A nanobody against the thioesterase YigI

The target was the medium/long-chain acyl-CoA thioesterase YigI from Rhodobacterales: MPLTAADAQTFLPTGFAPWVRALNLTITGISPTGATLTMPITDDLARMGGIISGQALAAMADTAMVFACFGQMDGFKPVATTNLDTQFLRPGTGDLIRCDAEIVRAGKALIFARATMVALPSDKAVATATATFFVP

The starting binder was a nanobody, numbered here sequentially along its chain: QLQLVESGGGLVQAGGSLRLSCTASGSVIGMGWFRQGPGKEREFVAYIIVMDGGTYYADSVKGRFTISRDNAKNTLYLQMNSLKSEDTAVYYCAADDTVRIGRRVWGKGTRVTVSS

Folding the sequences together gives this model.
């Protein structure tokens, strides 16, 4: 049976550092091609003017792309982020950030992924990211 | 492959109501409505996330439009009340595919005309 969003959601608090729980991430989809996560824009994650922090966006993107790797591998097998490049396109305001993480290429040792982050309700892109993961 | 079938468009007088429907052929992460008025860019109207039922609306339609979903029928609805002439547009159903993350699928659109 392929991994489900429910499986991934259950794994999140046990498979990641406790501070990652502060992002209040929800895995809304996972498949061999990627993962989709959401993150509410809360006072704890926003800075002046209700703008989601870049640190929160970067942490969300890294986490989402790790789940994309889990989807690709069909399992919660450890991976290590070797790089993360995040571009911040516009201020993230509103209620929710949605992150779509996609597998670009998966080899034996390295998985390449990218992510796009969109704010709701505006539906405007607020950030993009790319990352490479080492598969031990 | 995911396909979307919209229905429910038509001609309605200002102040009236209309209900749009959109049926998806497969599993989706979320679904929503977008619209494109004459000479305008396509704009967001409303969106619903399947897993938690969360709904999101453009400011221009809040309080007048309600998005909902019948999970058993895999059908998305948009109830449009208190319609205004500026609501005249082609309304497009969109869905985010569970299988192909990052790929959004669009319906062909259904026309709504609000006459004053």
């Amino acid at each position: 049976m392929p991994l489900t969003a429910a499986d991934a959601q259950t794994f999140l608090p046990t498979g990641f550092a406790p501070w990652v729980r502060a992002l209040n991430l929800t895995i809304t989809g996972i498949s061999p091609t990627g993962a989709t996560l959401t993150m509410p824009i809360t006072d704890d994650l926003a800075r002046m003017g209700g703008i989601i922090s870049g640190q929160a966006l970067a942490a969300m993107a890294d986490t989402a792309m790790v789940f994309a790797c889990f989807g690709q591998m069909d399992g919660f097998k450890p991976v290590a982020t070797t790089n993360l490049d995040t571009q911040f396109l516009r201020p993230g305001t509103g209620d929710l950030i949605r992150c779509d993480a996609e597998i670009v290429r998966a080899g034996k040792a390295l998985i390449f992924a990218r992510a796009t982050m969109v704010a709701l309700p505006s539906d405007k892109a607020v950030a993009t990211a790319t990352a490479t993961f080492f598969v031990p | 492959q995911l396909q979307l079938v919209e229905s429910g468009g038509g001609l309605v007088q200002a102040g009236g109501s209309l209900r749009l429907s959109c049926t998806a052929s497969g599993s989706v992460i979320g679904m929503g409505w977008f619209r494109q008025g004459p000479g305008k860019e396509r704009e967001f109207v409303a969106y619903i996330i399947v897993m938690d039922g969360g709904t999101y609306y453009a400011d221009s339609v809040k309080g007048r439009f309600t998005i909902s979903r019948d999970n058993a029928k895999n059908t998305l609805y948009l109830q449009m009340n208190s319609l205004k002439s500026e609501d005249t547009a082609v309304y497009y159903c969109a869905a985010d595919d569970t299988v192909r993350i990052g790929r959004r699928v669009w319906g062909k659109g259904t026309r709504v005309t609000v006459s004053s």

The site was mostly strands, with loops at the edges. Binder Asp96 and Arg104 formed salt bridges with target Arg98 and Asp123, respectively, while binder Val99 and Ile101 made backbone hydrogen bonds to the target's Ser31 to Thr33 stretch. Aliphatic and aromatic side chains packed around these links.

All structures were predicted, and effects on binding were inferred from their interface scores rather than measured. Each trial mutated the parent sequence, meaning the best nanobody up to that point.

The first trial, Val99Leu + Gly102Arg, was far inferior by the score. Binder Val99 had hydrogen-bonded through its backbone to target Ser31 and Thr33, and binder Gly102 had grazed target Asp100 and Glu102. Arginine might seem suited to those acids, but the variant could not be placed reliably, perhaps because the loop needed glycine's flexibility.

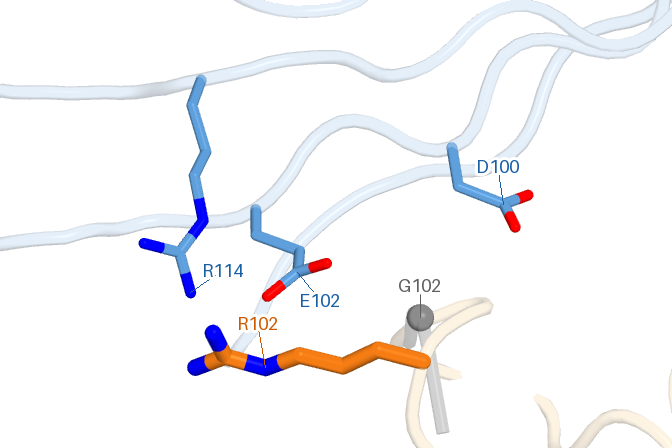
Gly102Arg laid onto the parent's pose near target Asp100 and Glu102, with old side chains gray, new ones orange and target residues blue. These views use one predicted model apiece and draw its polar contacts as dashes; some don't hold up in repeat predictions, and the text doesn't count them.

With Ile29Val + Ile101Val, the modelled interface deteriorated sharply. Binder Ile29 had rested on target Thr28, Gly29 and Thr36, and binder Ile101 on target Gly34, Ala35 and Asp100. Removing a carbon from each may have loosened that packing.

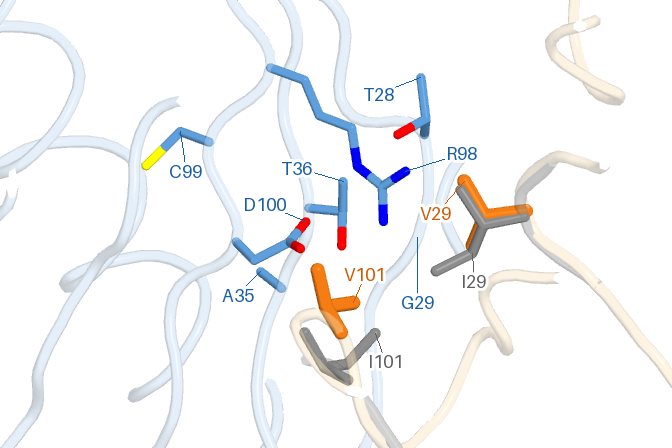
Ile29Val + Ile101Val on the parent's pose, near target Thr28, Ala35 and Thr36.

Asp96Gln + Val99Glu had a strongly negative predicted effect. Glutamine removed the charge that paired with target Arg98, a plausible cause, although the two mutations were not separated.

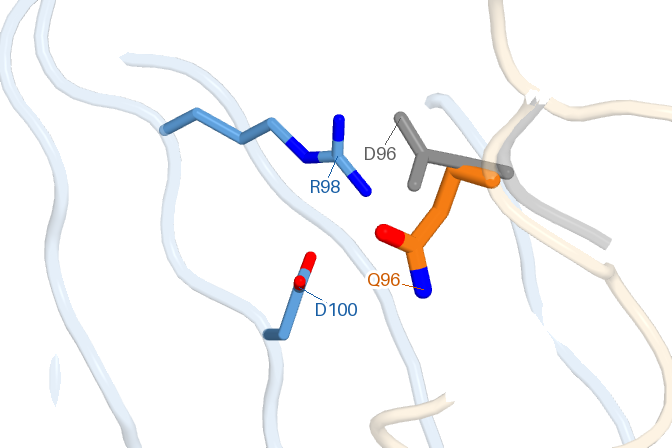
Asp96Gln on the parent's pose, near target Arg98 and Asp100.

Ile49Leu scored as greatly inferior. The isoleucine had lain against target Thr28, and its isomer gave no dependable binding geometry. This suggested that side-chain shape mattered here, beyond simple hydrophobicity.

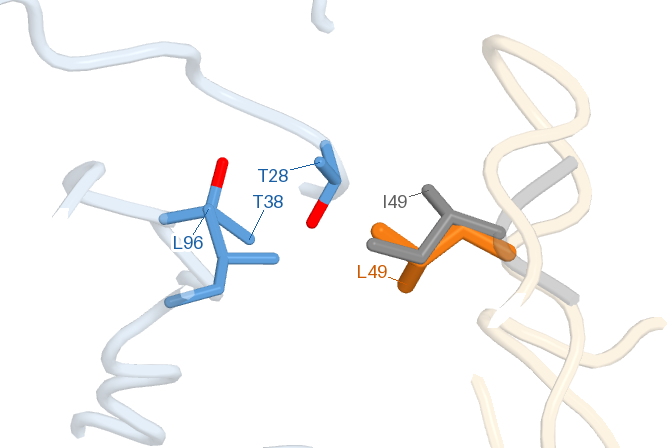
Ile49Leu with target Thr28, Thr38 and Leu96.

For Asp96Arg + Ile101Val, the predicted effect was large and negative. A positive charge replaced the acid facing target Arg98, probably turning attraction into repulsion, while valine offered less packing surface.

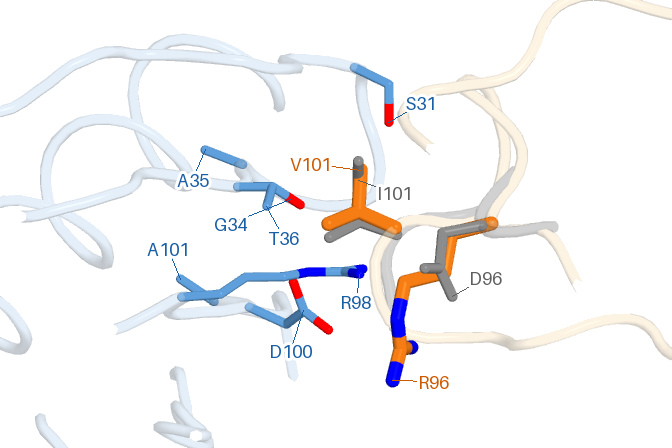
Asp96Arg + Ile101Val on the parent's pose, near target Ala35 and Arg98.

With Met51Val + Val99Lys, the modelled interface improved greatly. Binder Met51 had touched Ala5 in a target helix, whereas Val51 settled against target Thr28. Binder Lys99 kept the backbone hydrogen bond to target Thr33, and the one to target Ser31 now came from binder Thr98. Compact packing or a better seated loop could have helped, but neither mutation could be credited alone. Both passed into the parent sequence.

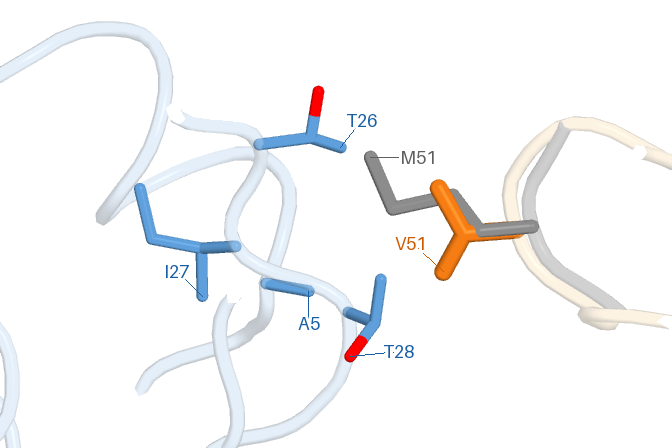
Met51Val with target Ala5 and Thr28.

Tyr47Val + Tyr56His was far inferior to this new parent by the score. Binder Tyr47 had hydrogen-bonded to target Arg98, and binder Tyr56 had covered target Asp95, Leu96 and Leu120. Valine lacked the hydroxyl, and the smaller histidine probably covered the leucines less well.

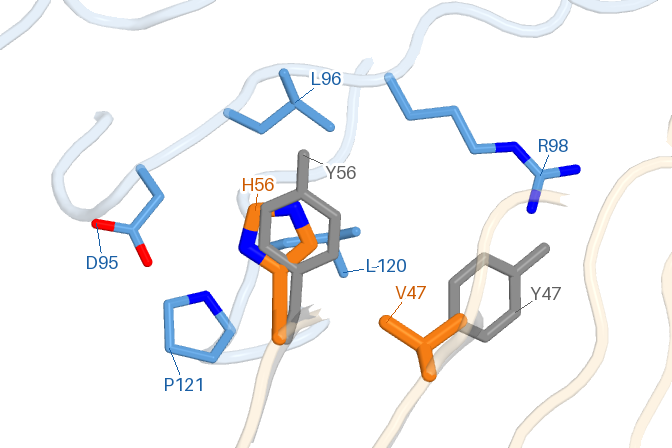
Tyr47Val + Tyr56His on the parent's pose, near target Leu96, Arg98 and Leu120.

Lys99Glu + Arg100Phe made the modelled interface deteriorate severely. Binder Lys99 had used its backbone to reach target Thr33, which binder Arg100 only brushed, so the contacts did not explain the loss.

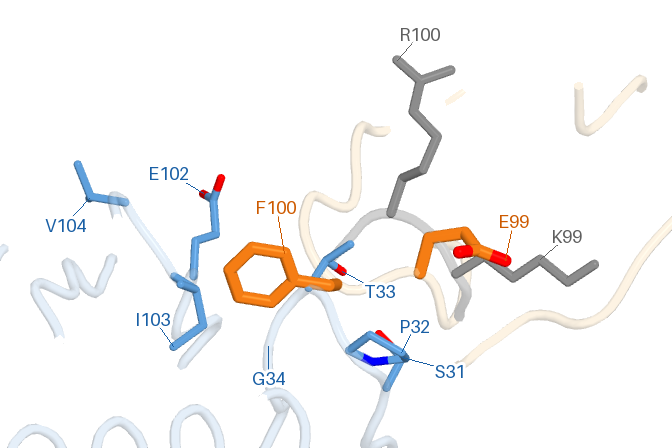
Lys99Glu + Arg100Phe on the parent's pose, near target Thr33 and Glu102.

The predicted effect of Arg100His + Arg104His was strongly negative. Binder Arg104 had sat near the like charge of target Arg98 but also paired with target Asp123. Histidine, shorter and mostly neutral, presumably gave up that salt bridge, while the share due to binder position 100 was unclear.

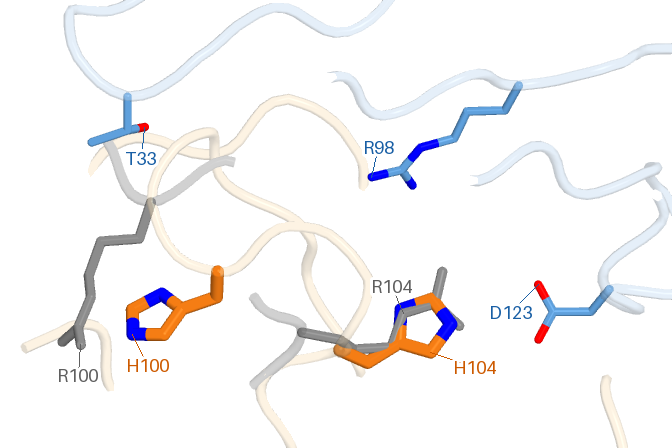
Arg100His + Arg104His on the parent's pose, near target Thr33, Arg98 and Asp123.

Asp96Thr + Arg100Phe scored as inferior by a wide margin. Threonine could not reproduce the salt bridge to target Arg98, though losing the binder's arginine may also have counted.

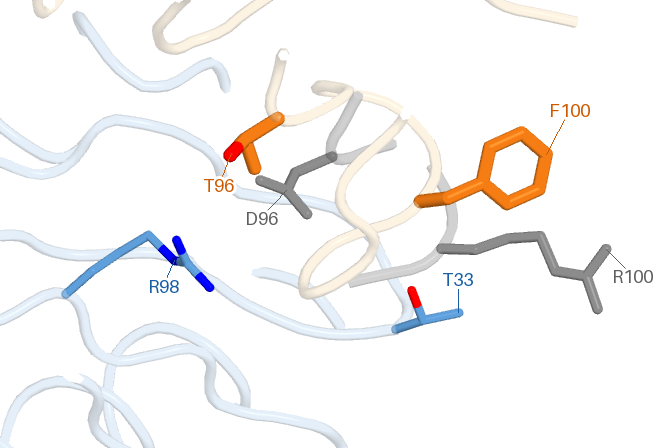
Asp96Thr + Arg100Phe with target Thr33 and Arg98.

Asp96Arg alone had a large negative predicted effect. With no accompanying mutation, this isolated binder position 96 and supported the inference that target Arg98 needed an acidic partner.

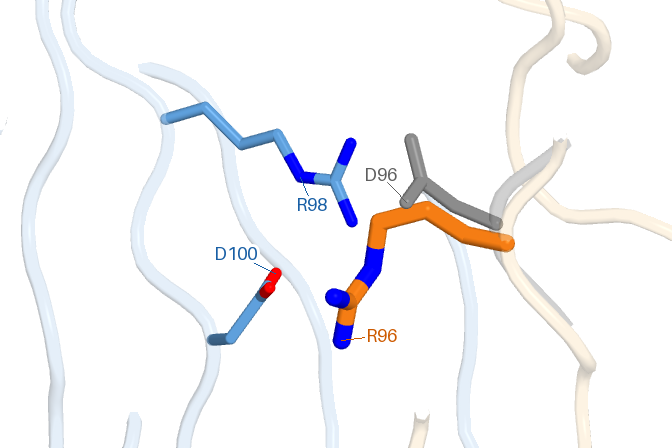
Asp96Arg on the parent's pose, near target Arg98 and Asp100.

With Thr98Leu, the modelled interface improved. Leucine retained the backbone hydrogen bond to target Ser31 and added packing against target Gly29. Glycine leaves a strand's backbone exposed, and the longer nonpolar side chain probably covered that surface. The mutation joined Val51 and Lys99 in the parent sequence.

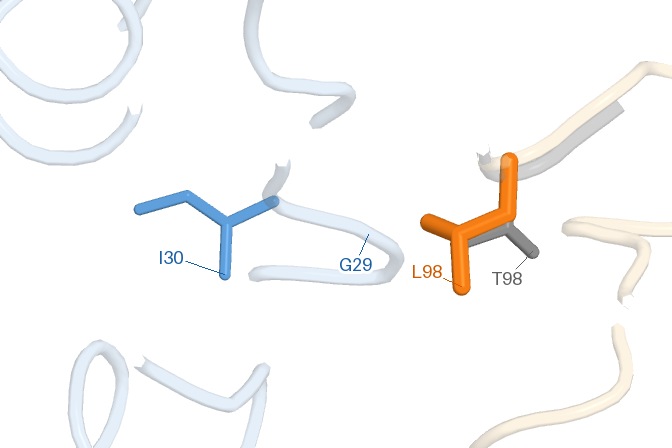
Thr98Leu with target Gly29 and Ile30.

Asp96Tyr + Leu98Phe was far inferior by the score. It removed the acid opposite target Arg98 and put a rigid ring where leucine had met target Gly29. Either could have accounted for the lack of a convincing complex.

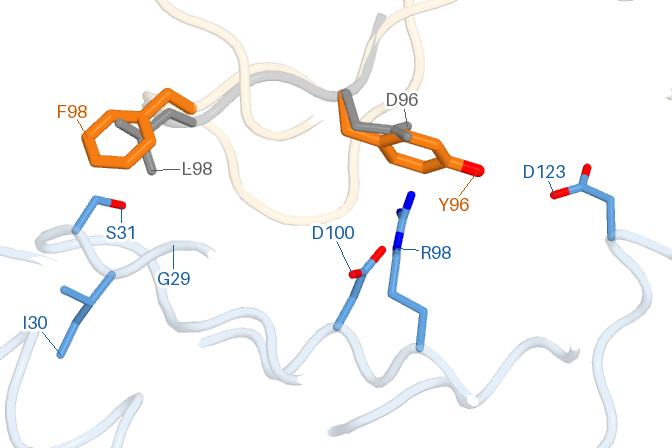
Asp96Tyr + Leu98Phe on the parent's pose, near target Gly29 and Arg98.

For Lys99Glu + Arg103Tyr, the predicted effect was about neutral. Binder Glu99 preserved the backbone hydrogen bond to target Thr33, which may explain why charge reversal was tolerated. Neither residue at binder position 103 made lasting contact with the target. The parent sequence stayed unchanged.

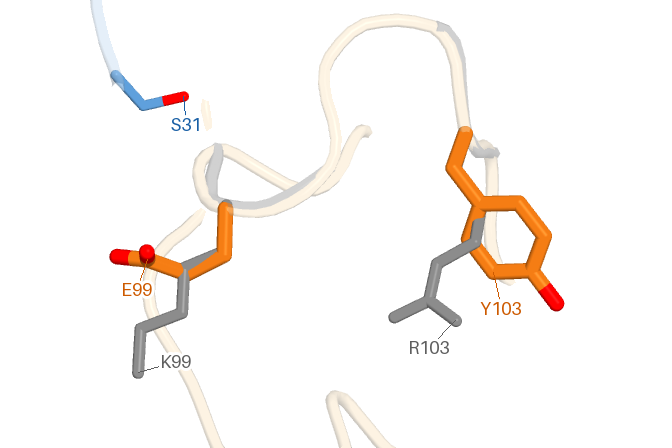
Lys99Glu + Arg103Tyr with target Ser31.

Arg104Tyr caused the modelled interface to deteriorate greatly. It removed both the like charge near target Arg98 and the salt bridge to target Asp123. The bridge apparently mattered more than any relief from repulsion.

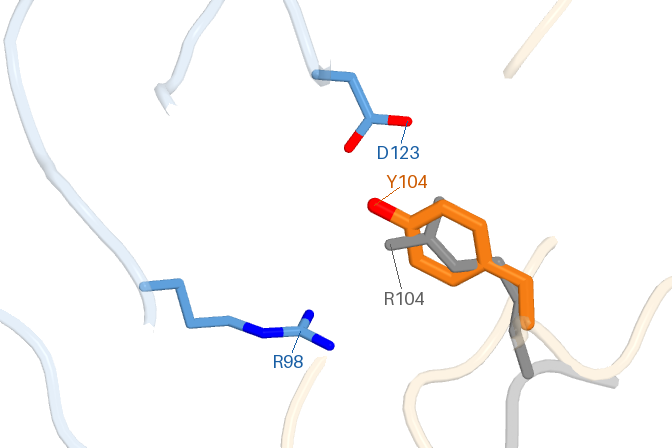
Arg104Tyr on the parent's pose, near target Arg98 and Asp123.

Val51Gly + Leu98Phe had a strongly negative predicted effect. Glycine left no side chain to meet target Thr28, and phenylalanine may have been too bulky over target Gly29, but their contributions could not be told apart.

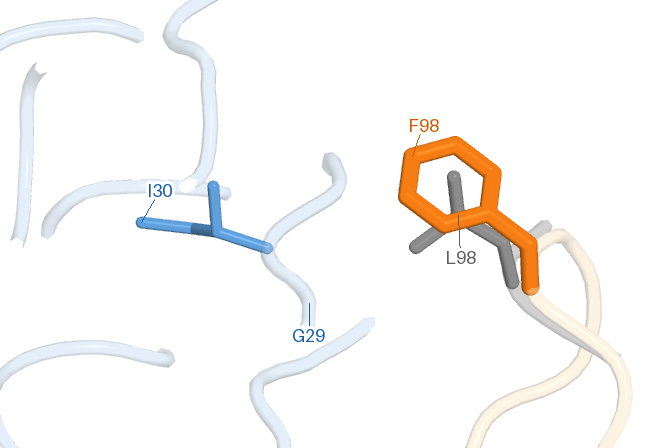
Leu98Phe with target Gly29 and Ile30.

Leu98Thr + Ile101His scored as far inferior. Reverting to threonine undid the earlier gain at target Gly29. Histidine probably added to the cost, putting a polar ring where isoleucine had fitted against target Thr33, Gly34, Ala35 and Asp100.

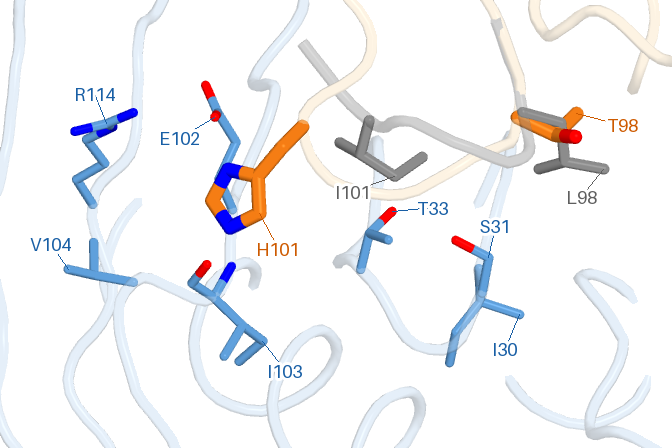
Leu98Thr + Ile101His on the parent's pose, near target Ser31, Thr33 and Glu102.

With Lys99Glu + Arg100Val, the modelled interface deteriorated sharply. Since Glu99 had been tolerated alongside Tyr103 in the same parent, suspicion fell on the loss of binder Arg100. Its faint contact with target Thr33 offered no explanation.

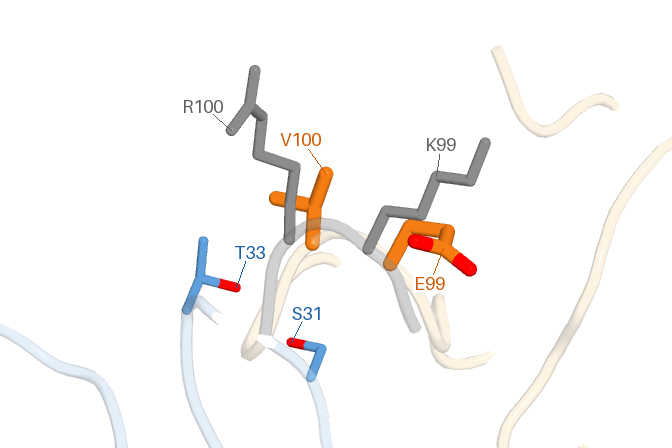
Lys99Glu + Arg100Val with target Ser31 and Thr33.

The best design overall carried Met51Val + Thr98Leu + Val99Lys. It was far superior to the start by the score, and its interface was predicted with confidence.

Its sequence was: QLQLVESGGGLVQAGGSLRLSCTASGSVIGMGWFRQGPGKEREFVAYIIVVDGGTYYADSVKGRFTISRDNAKNTLYLQMNSLKSEDTAVYYCAADDLKRIGRRVWGKGTRVTVSS

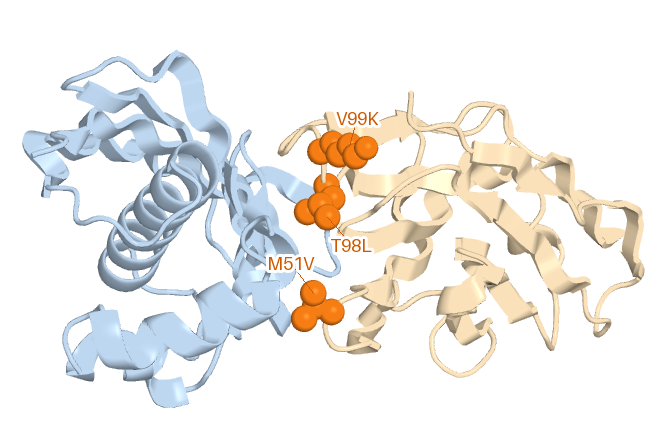
The final complex, with the target pale blue, the binder pale orange and the side chains that differ from the start as orange spheres.

Taken together, the predictions favored an acid at binder position 96 facing target Arg98, and arginine at binder position 104 facing target Asp123. They also favored branched aliphatic side chains over target Thr28 and Gly29, most clearly the binder's Ile49 and Leu98. Support for binder Ile29 and Val51 on that patch, and for Ile101 beside the target's Thr33 loop, came only from paired mutations.

Binder positions 98, 99 and 101 supplied backbone hydrogen bonds, with 99 accepting either charge in at least one setting. The binder's aromatic Tyr56 covered target Leu96 and Leu120, while its Phe34 and Phe44, never varied, lay against target Asp123. The predictions disfavored variants that broke either salt bridge, shortened or reshaped the isoleucines, placed a ring at binder position 98, or replaced Tyr47 and Tyr56 together. They also urged caution at binder Arg100 and Gly102, where contact was slight but every replacement, always made with another mutation, scored far worse.